Antibody edits against a phosphopantetheine-binding protein

An isoleucine near the start of a helix, surrounded by acidic side chains, marks this site on the target, a phosphopantetheine-binding protein from Alphaproteobacteria. All structures and outcomes described here come from computation rather than experiment.

Target sequence: MTELEIELRALIIEVLNLEDLTEDEIGVEDDLFSDDGIALDSIDALELGVAVQKKYGVKLEPKDEKLQKYFQNIRLLAELIEMRR

Starting antibody Fv: VH: QVQLVQSGAEVKKPGASVKVSCKAFGYTLSGYILHWVRQAPGQGLEWVGWIYSKIDEINYAQKFQGRVTMTRDTSISTAYMELSRLRSDDTAVYYCARAGHRSRALVIWGQGTMVTVSS VL: DIQMTQSPSSVSASVGDRVTIACRASESISKRLNWYQQRPGKAPQLLIYAASKLQSGVPSRFSGSGSGTDFTLTINSLQPEDFATYYCQQPGGLPTTFGGGTKLEIK

The two are predicted to dock like this:
């Protein structure tokens, strides 16, 4: 697990107010939006995108269909951030 | 105590606009999603849109796209919904309601504003 | 858009009956479903959030269940004050949407 992946995990919990989860309960390959995964909703995607753009100085639009695959899990989101920073 | 207080009833003619206000007490307006929901006489709840100032996002129901504008003035803790080019089927009670963060539940509702559109 | 189909549109029942109201989402919404009660002339009030969690102050005769696409609201031992219209809502989609409502009439 990379330093960026660790940071993203903490950011997701804090920004989205995931009161029922600890960092140890979120794997970097866990699907963020599936019913079987973390089950985030579309509003969570918008809020996460804003937080990532602010923290890492990158331009991301979670509604952009070309970027949606990178929001699937923490590992993919970290890859996107590395490509764009 | 958290509450939402809306502006008073309005009577408008077709073609006019209406601007309904929703003043927040006991919380920071920009920190929560604020919904606008309307209900025509004898009809169900119809979502108009929401504004989430924390992330500068606004989302309108497709039916109202181009006719509705949602704004806020944080200095007076007040949100606004403006509906233009009014027609008789816009006659409804308009509610503002605040959503919770995780549940997205609308726990806090304004009292409603009756908007009547008649010639 | 996520469409919410609510059934039945109306139901008549007697005091003491058990009533079940259904809500179906056009795609999975996990447990992100809320139920509201609206008495005539009043703003809606939250009954249940996250599919099954009772809002503070709501009588225990109300319960919710379901996950994914199929959800139910159940009222056990119907009381006269339960005469109202009930709405489900998927709150997390873009756009958010309500069901069409179920009017509960007391015989």
């Amino acid at each position: 697990m990379t330093e960026l992946e660790i940071e993203l995990r903490a950011l997701i919990i804090e920004v989205l107010n995931l009161e029922d989860l600890t960092e140890d309960e979120i794997g970097v390959e866990d699907d963020l939006f599936s019913d079987d995964g973390i089950a985030l909703d579309s509003i969570d995607a918008l809020e996460l995108g804003v937080a990532v753009q602010k923290k890492y100085g990158v331009k991301l639009e979670p509604k952009d269909e070309k970027l949606q695959k990178y929001f699937q899990n923490i590992r993919l989101l970290a890859e996107l951030i590395e490509m764009r920073r | 105590q958290v509450q939402l207080v809306q502006s008073g009833a309005e009577v408008k003619k077709p073609g006019a606009s209406v601007k309904v206000s929703c003043k927040a007490f006991g919380y920071t307006l920009s920190g929560y999603i604020l919904h606008w929901v309307r209900q025509a006489p004898g009809q169900g709840l119809e979502w108009v849109g929401w504004i989430y100032s924390k992330i500068d996002e606004i989302n309108y129901a497709q039916k109202f796209q181009g006719r509705v504008t949602m704004t806020r003035d944080t200095s007076i803790s007040t949100a606004y919904m403006e509906l233009s080019r009014l027609r008789s089927d816009d006659t409804a009670v308009y509610y503002c309601a605040r959503a919770g963060h995780r549940s997205r539940a609308l726990v806090i509702w304004g009292q409603g504003t009756m908007v009547t559109v008649s010639s | 858009d996520i469409q919410m189909t609510q059934s039945p549109s109306s139901v008549s029942a007697s005091v003491g009956d058990r009533v079940t109201i259904a809500c179906r989402a056009s795609e999975s919404i996990s447990k992100r479903l809320n139920w509201y009660q609206q008495r005539p002339g009043k703003a809606p009030q939250l009954l249940i959030y996250a599919a099954s969690k009772l809002q503070s102050g709501v009588p225990s005769r109300f319960s919710g269940s379901g996950s994914g696409t199929d959800f139910t609201l159940t009222i056990n031992s119907l009381q006269p004050e339960d005469f109202a219209t009930y709405y489900c809502q998927q709150p997390g989609g873009l756009p958010t949407t309500f069901g069409g409502g179920t009017k509960l009439e007391i015989k």

Numbering is sequential along each chain. The starting design is the first lead. Its heavy-chain Ile33 and Trp50 rest against that isoleucine, target Ile43, while heavy-chain Lys54 pairs with target Glu47.

The first variant combines heavy-chain Leu106Met with light-chain Pro91Ala and Gly92Leu. Leu106 has no stable target contact, Pro91 grazes target Ile43, and Gly92 makes backbone hydrogen bonds to target Ser42 and Ile43. Predicted binding is weaker. Those bonds disappear and light-chain Leu94 leaves target Ser42 and Leu46, suggesting that CDR-L3 shifts.

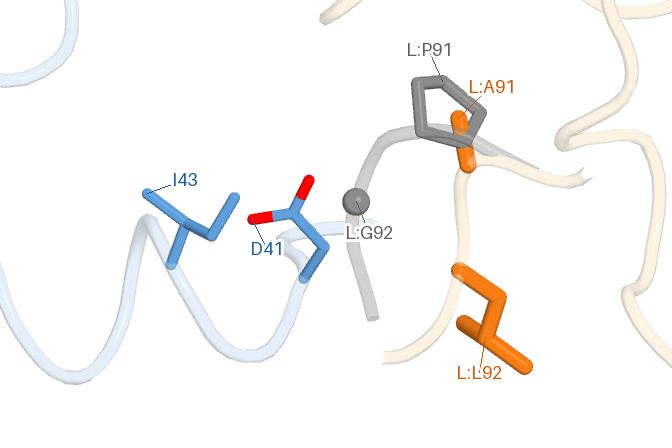
Light-chain Gly92Leu and Pro91Ala by target Asp41 and Ile43, with old side chains gray, new ones orange and target residues blue. In every panel, a dashed line is a polar contact in that particular model; the description keeps to bonds found in a majority of the models.

Heavy-chain Trp50Tyr and His101Tyr come with light-chain Ser30Gly. Trp50 lies against target Ile43, His101 brushes target Asn17, and Ser30 skims target Asp35 and Ala39. Predicted binding is about the same, and the current lead stays. Tyr101 hydrogen-bonds to target Glu47 and the Val15 backbone, but light-chain Leu94 loses its packing, so gains and losses may cancel.

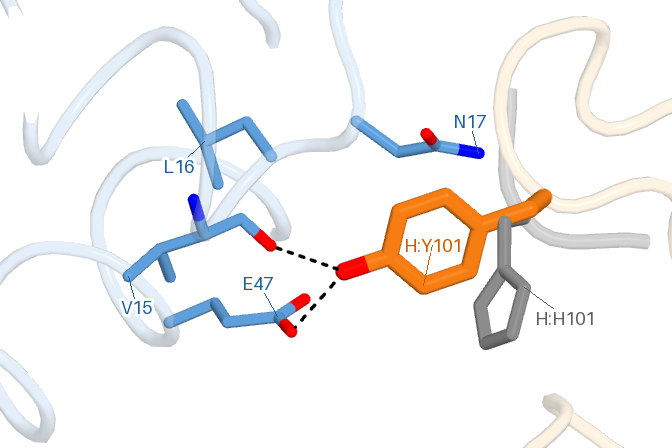
Heavy-chain His101Tyr with target Val15, Leu16, Asn17 and Glu47.

Heavy-chain Arg102Met is paired with light-chain Gly93Leu. Arg102 reaches several target residues, forming a salt bridge with Asp44, hydrogen-bonding to the Leu16 backbone and lying along Asn17 and Leu18. Gly93 grazes target Ser42. The variant is a far poorer predicted binder and cannot be placed reliably, plausibly because methionine lacks arginine's charge and hydrogen-bond donors.

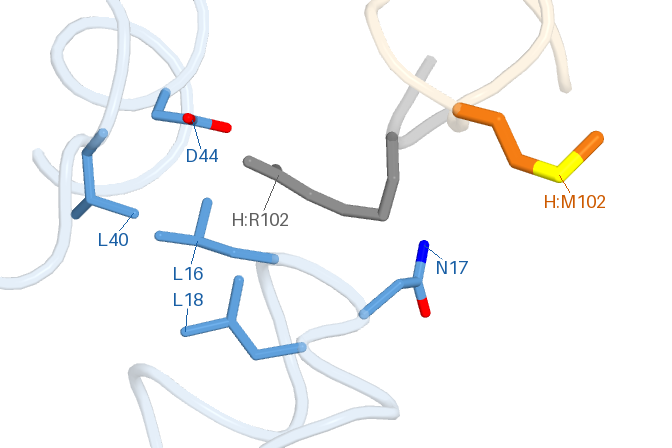
Heavy-chain Arg102Met, overlaid on the lead's pose, near target Leu16, Asn17 and Asp44.

Heavy-chain Ile55His and Glu57Lys alter CDR-H2, where Ile55 covers target Leu46, Glu47 and Val50 and Glu57 makes no lasting contact. Predicted binding weakens. His55 keeps those neighbours and hydrogen-bonds to Glu47, and Lys57 reaches Leu46, but light-chain Leu94 loses its packing. A polar ring may suit this largely hydrophobic patch less well.

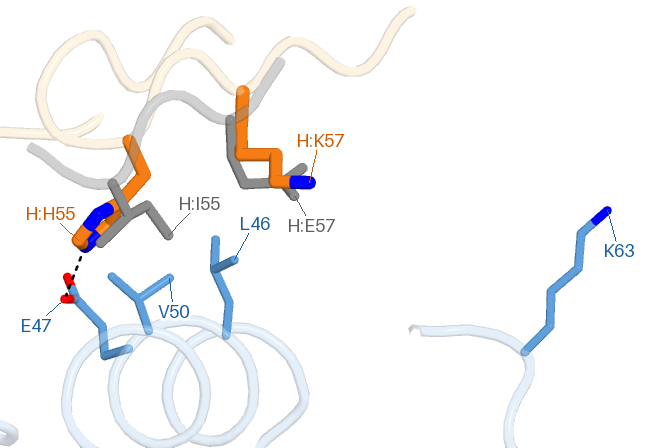
Heavy-chain Ile55His and Glu57Lys beside target Leu46, Glu47 and Val50.

Heavy-chain Trp50Tyr and Arg102Val change a ring on target Ile43 and a salt-bridge partner of target Asp44. Predicted binding is much weaker, with no dependable pose. Since Tyr50 appeared earlier in a neutral variant, the lost arginine is the likelier cause.

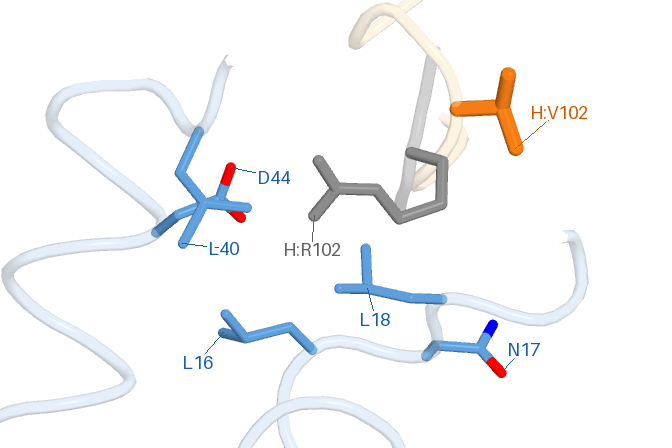
Heavy-chain Arg102Val with target Leu16, Asn17, Leu18 and Asp44.

Heavy-chain Ile55Lys joins light-chain Ser30Arg and Arg32Tyr. Ile55 sits on the target helix and Ser30 near target Asp35, while Arg32 pairs with target Asp41 and hydrogen-bonds to the Ala39 backbone. The result is a much poorer predicted binder. Its placement is uncertain, but an arginine at light-chain position 30 apparently cannot rescue this combination.

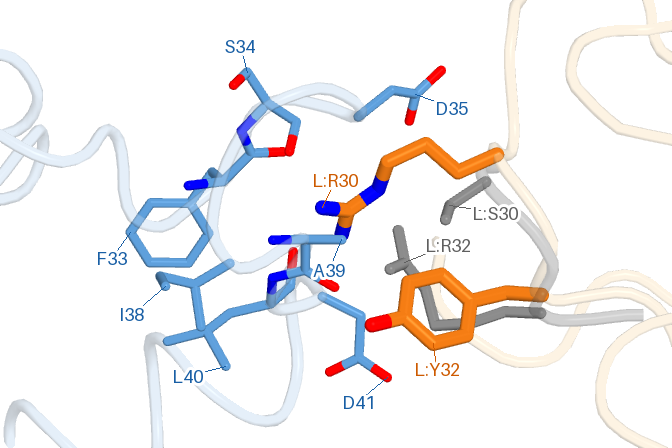
Light-chain Arg32Tyr and Ser30Arg, overlaid on the lead's pose, near target Asp35, Ala39 and Asp41.

Heavy-chain Tyr52Lys and Arg104Tyr accompany light-chain Gly93Leu. Tyr52 hydrogen-bonds to target Glu47, Arg104 bridges target Asp41 and Asp44 while leaning on Ile43, and Gly93 skims target Ser42. Predicted binding is far weaker, and no clear pose emerges. Removing the charge between two aspartates is a plausible cause, though not an isolated one.

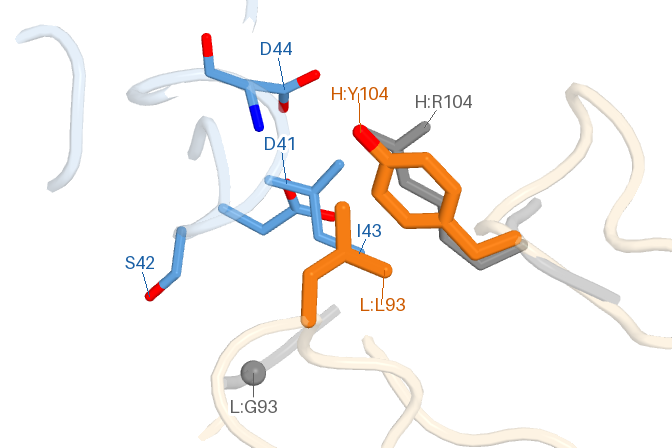
Heavy-chain Arg104Tyr and light-chain Gly93Leu, overlaid on the lead's pose, by target Asp41 through Asp44.

Heavy-chain Tyr52Leu and light-chain Arg32Asn replace partners of target Glu47 and Asp41, respectively. This gives a far poorer predicted binder with no trustworthy placement. Leucine lacks the flat ring and asparagine the reach and charge, and either loss could matter.

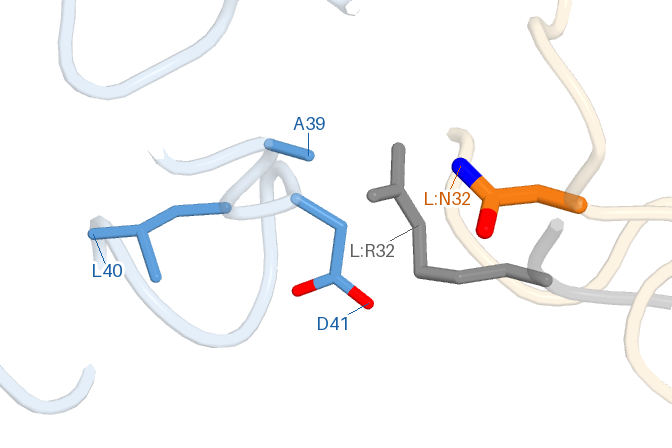
Light-chain Arg32Asn beside target Ala39, Leu40 and Asp41.

Heavy-chain Ile55Leu and Arg102His, with light-chain Arg32Lys, change residues that meet target Val50, Asp44 and Asp41, respectively. Predicted binding becomes much weaker, and the pose is unresolved. Histidine, short and mostly neutral, probably cannot stand in for arginine beside Asp44.

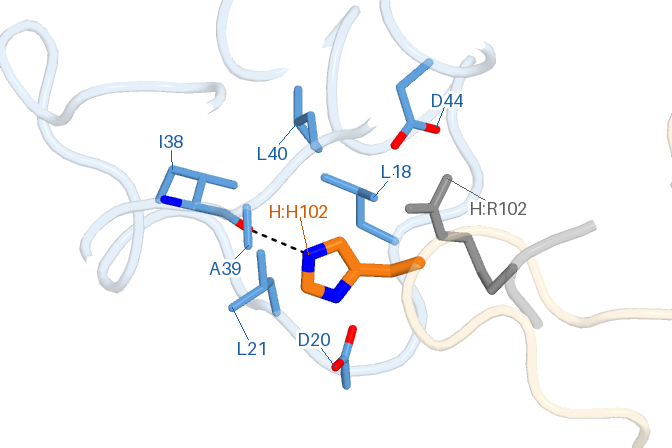
Heavy-chain Arg102His near target Leu18, Leu40 and Asp44.

Heavy-chain Glu57Trp and Arg104Leu come with light-chain Gly92Trp. Glu57 has no regular partner, Arg104 pairs with target Asp41 and Asp44, and Gly92 bonds to the target backbone. The variant is a much poorer predicted binder. Without a reliable pose, lost salt bridges and crowding by the tryptophans both remain possible reasons.

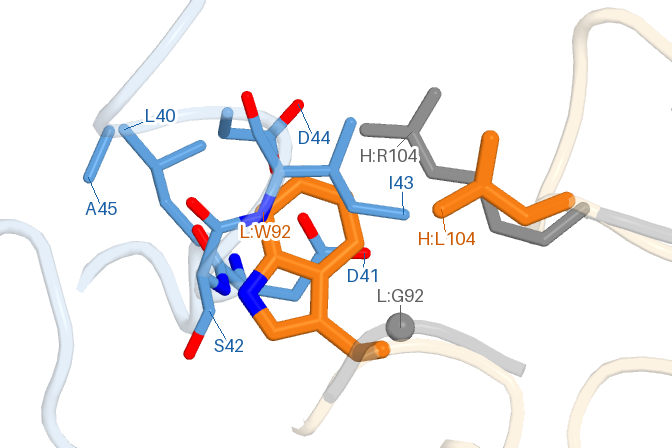
Heavy-chain Arg104Leu and light-chain Gly92Trp, overlaid on the lead's pose, by target Asp41 through Asp44.

Heavy-chain Ile55Leu is combined with light-chain Ser30Phe and Arg32Gln, at positions facing target Leu46, Asp35 and Asp41, respectively. Predicted binding is weaker. Leu55 preserves the helix contacts and Phe30 rests on Asp35, but Gln32 only grazes its target neighbours. The missing salt bridge and lost light-chain Leu94 packing are likely contributors.

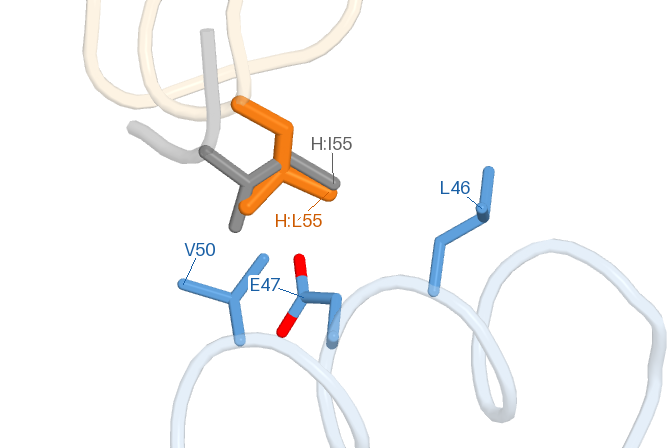
Heavy-chain Ile55Leu against target Leu46, Glu47 and Val50.

Heavy-chain Ile55Tyr and Arg104Phe join light-chain Ser30Val. Ile55 touches the target helix, Arg104 bridges target Asp41 and Asp44, and Ser30 brushes target Asp35. Much weaker predicted binding follows, with no settled pose. Phenylalanine cannot pair with the aspartates, which may be the main cost.

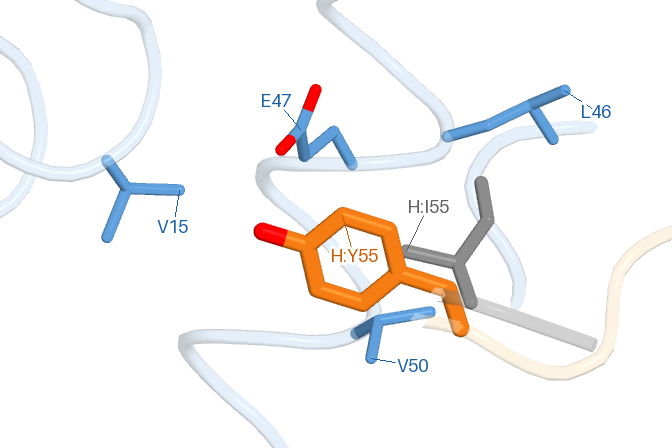
Heavy-chain Ile55Tyr, overlaid on the lead's pose, near target Leu46, Glu47 and Val50.

Heavy-chain Gly31Lys, Tyr52Phe and His101Leu are made together. Gly31 has no stable contact, Tyr52 touches and hydrogen-bonds to target Glu47, and His101 grazes target Asn17. Predicted binding is stronger, and this becomes the current lead. Phe52 stays against Glu47 without the hydrogen bond, and Leu101 settles onto Asn17. Lys31 finds no steady partner, though its charge may complement the acidic target. No single edit can be credited.

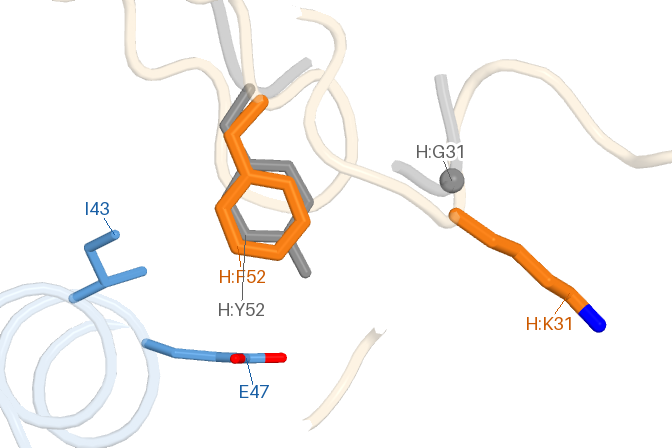
Heavy-chain Tyr52Phe and Gly31Lys with target Ile43 and Glu47.

Light-chain Gly92Leu and Pro95Thr follow. In the current lead, Gly92 only skims target Asp41, Ser42 and Ile43, and Pro95 has no lasting contact. The variant is a better predicted binder, and both edits carry forward. Neither new residue steadily touches the target, so the effect may come through loop shape. Heavy-chain Trp50 and Glu57 gain packing on target Ile43 and Leu46, while target Asp35 trades a hydrogen bond with light-chain Ser28 for a salt bridge with light-chain Arg32.

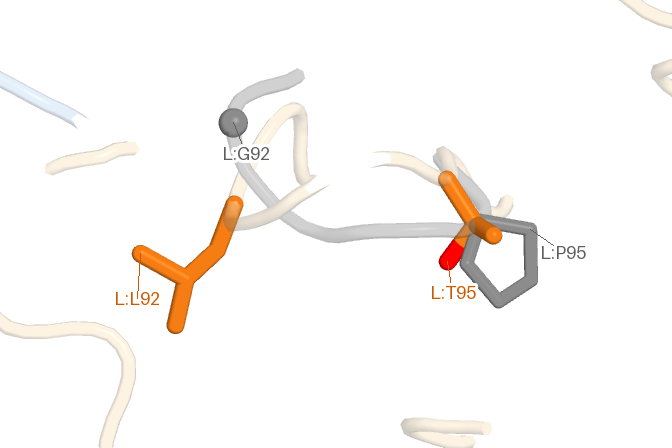
Light-chain Gly92Leu and Pro95Thr, with the previous binder overlaid on the new pose.

Light-chain Arg32Lys, Gly93Ile and Leu94Gly come next. Arg32 pairs with target Asp35, Gly93 brushes target Ser42 and Ile43, and Leu94 covers both of those and Leu46. Predicted binding is weaker than the current lead's. Ile93 now presses on Ser42 and Ile43, but that apparently cannot compensate for Gly94 losing contact and Lys32 hardly reaching Asp35.

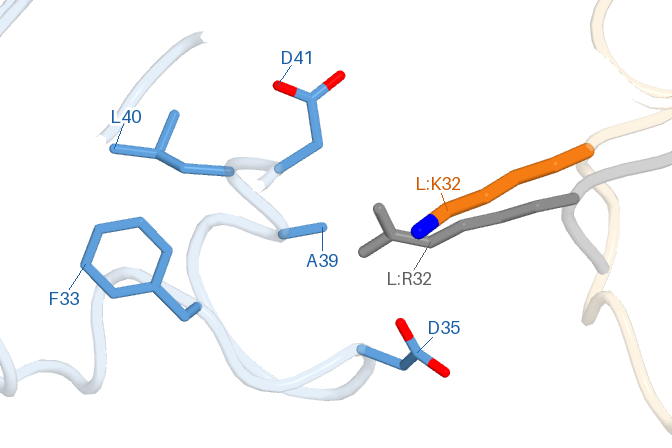
Light-chain Arg32Lys near target Asp35, Ala39 and Asp41.

Heavy-chain Phe52Tyr and Arg104His accompany light-chain Leu94Gln. All three old residues touch target Ile43, and Arg104 also bridges target Asp41 and Asp44. This is a far poorer predicted binder. Tyr52 regains its hydrogen bond to target Glu47, and the Gln94 backbone bonds to target Ser42. His104 offers a hydrogen bond to Asp41 in place of the salt bridges, probably the largest loss.

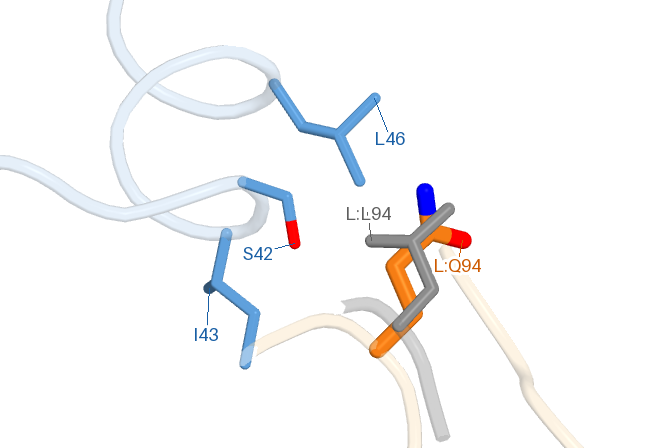
Light-chain Leu94Gln beside target Ser42, Ile43 and Leu46.

Heavy-chain Gly100Ser joins light-chain Pro91Thr and Leu92Gly, all at positions without stable target contacts. Predicted binding is stronger, making this the current lead. The new residues also lack steady contacts, and although light-chain Arg32 gains packing on target Asp41, the contacts explain little of the improvement.

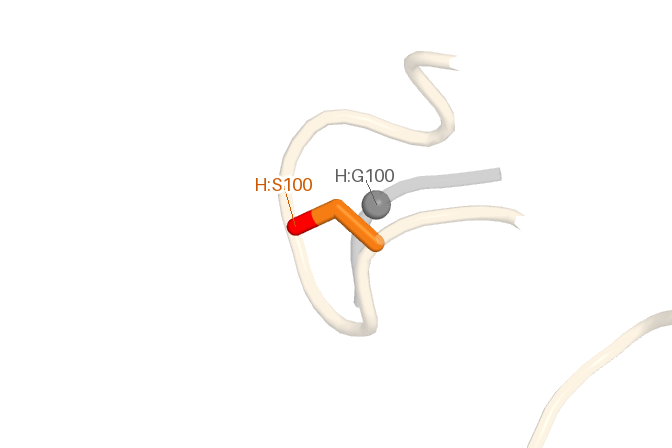
Heavy-chain Gly100Ser, with no target residue close enough to show.

That variant is the best overall and a far better predicted binder than the start. It carries heavy-chain Gly31Lys, Tyr52Phe, Gly100Ser and His101Leu, plus light-chain Pro91Thr and Pro95Thr.

Final design: VH: QVQLVQSGAEVKKPGASVKVSCKAFGYTLSKYILHWVRQAPGQGLEWVGWIFSKIDEINYAQKFQGRVTMTRDTSISTAYMELSRLRSDDTAVYYCARASLRSRALVIWGQGTMVTVSS VL: DIQMTQSPSSVSASVGDRVTIACRASESISKRLNWYQQRPGKAPQLLIYAASKLQSGVPSRFSGSGSGTDFTLTINSLQPEDFATYYCQQTGGLTTTFGGGTKLEIK

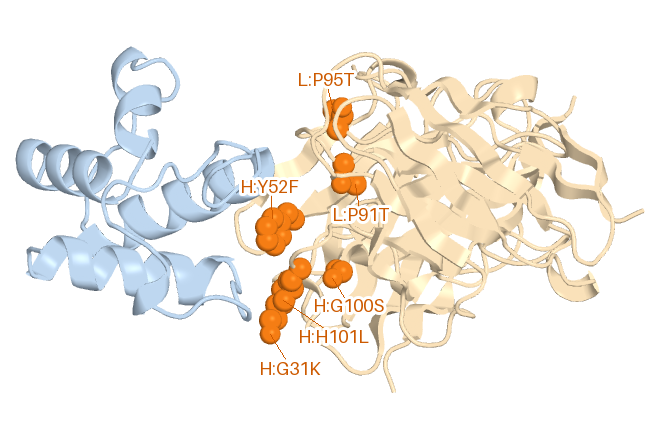
The final complex, with the target pale blue, the binder pale orange and side chains that differ from the start as orange spheres.

The predictions favor arginines facing the target's aspartates: heavy-chain Arg102 at Asp44, heavy-chain Arg104 between Asp41 and Asp44, and light-chain Arg32 by Asp35 and Asp41. Every variant replacing one is a poorer predicted binder, even with lysine or histidine, although each also carries other edits. Heavy-chain Lys54, never varied, supplies the charge for target Glu47.

Alongside these charges, the predictions favor nonpolar packing: heavy-chain Ile33 and aromatic rings at 50 and 52 around target Ile43, heavy-chain Ile55 over target Leu46 and Val50, heavy-chain Leu101 on target Asn17, and light-chain Leu94 across target Ser42, Ile43 and Leu46. Loop positions outside direct contact are worth varying, though context matters, as light-chain Gly92Leu appears in both a better and a poorer predicted binder. The predictions argue against giving up salt bridges or this packing for extra hydrogen bonds.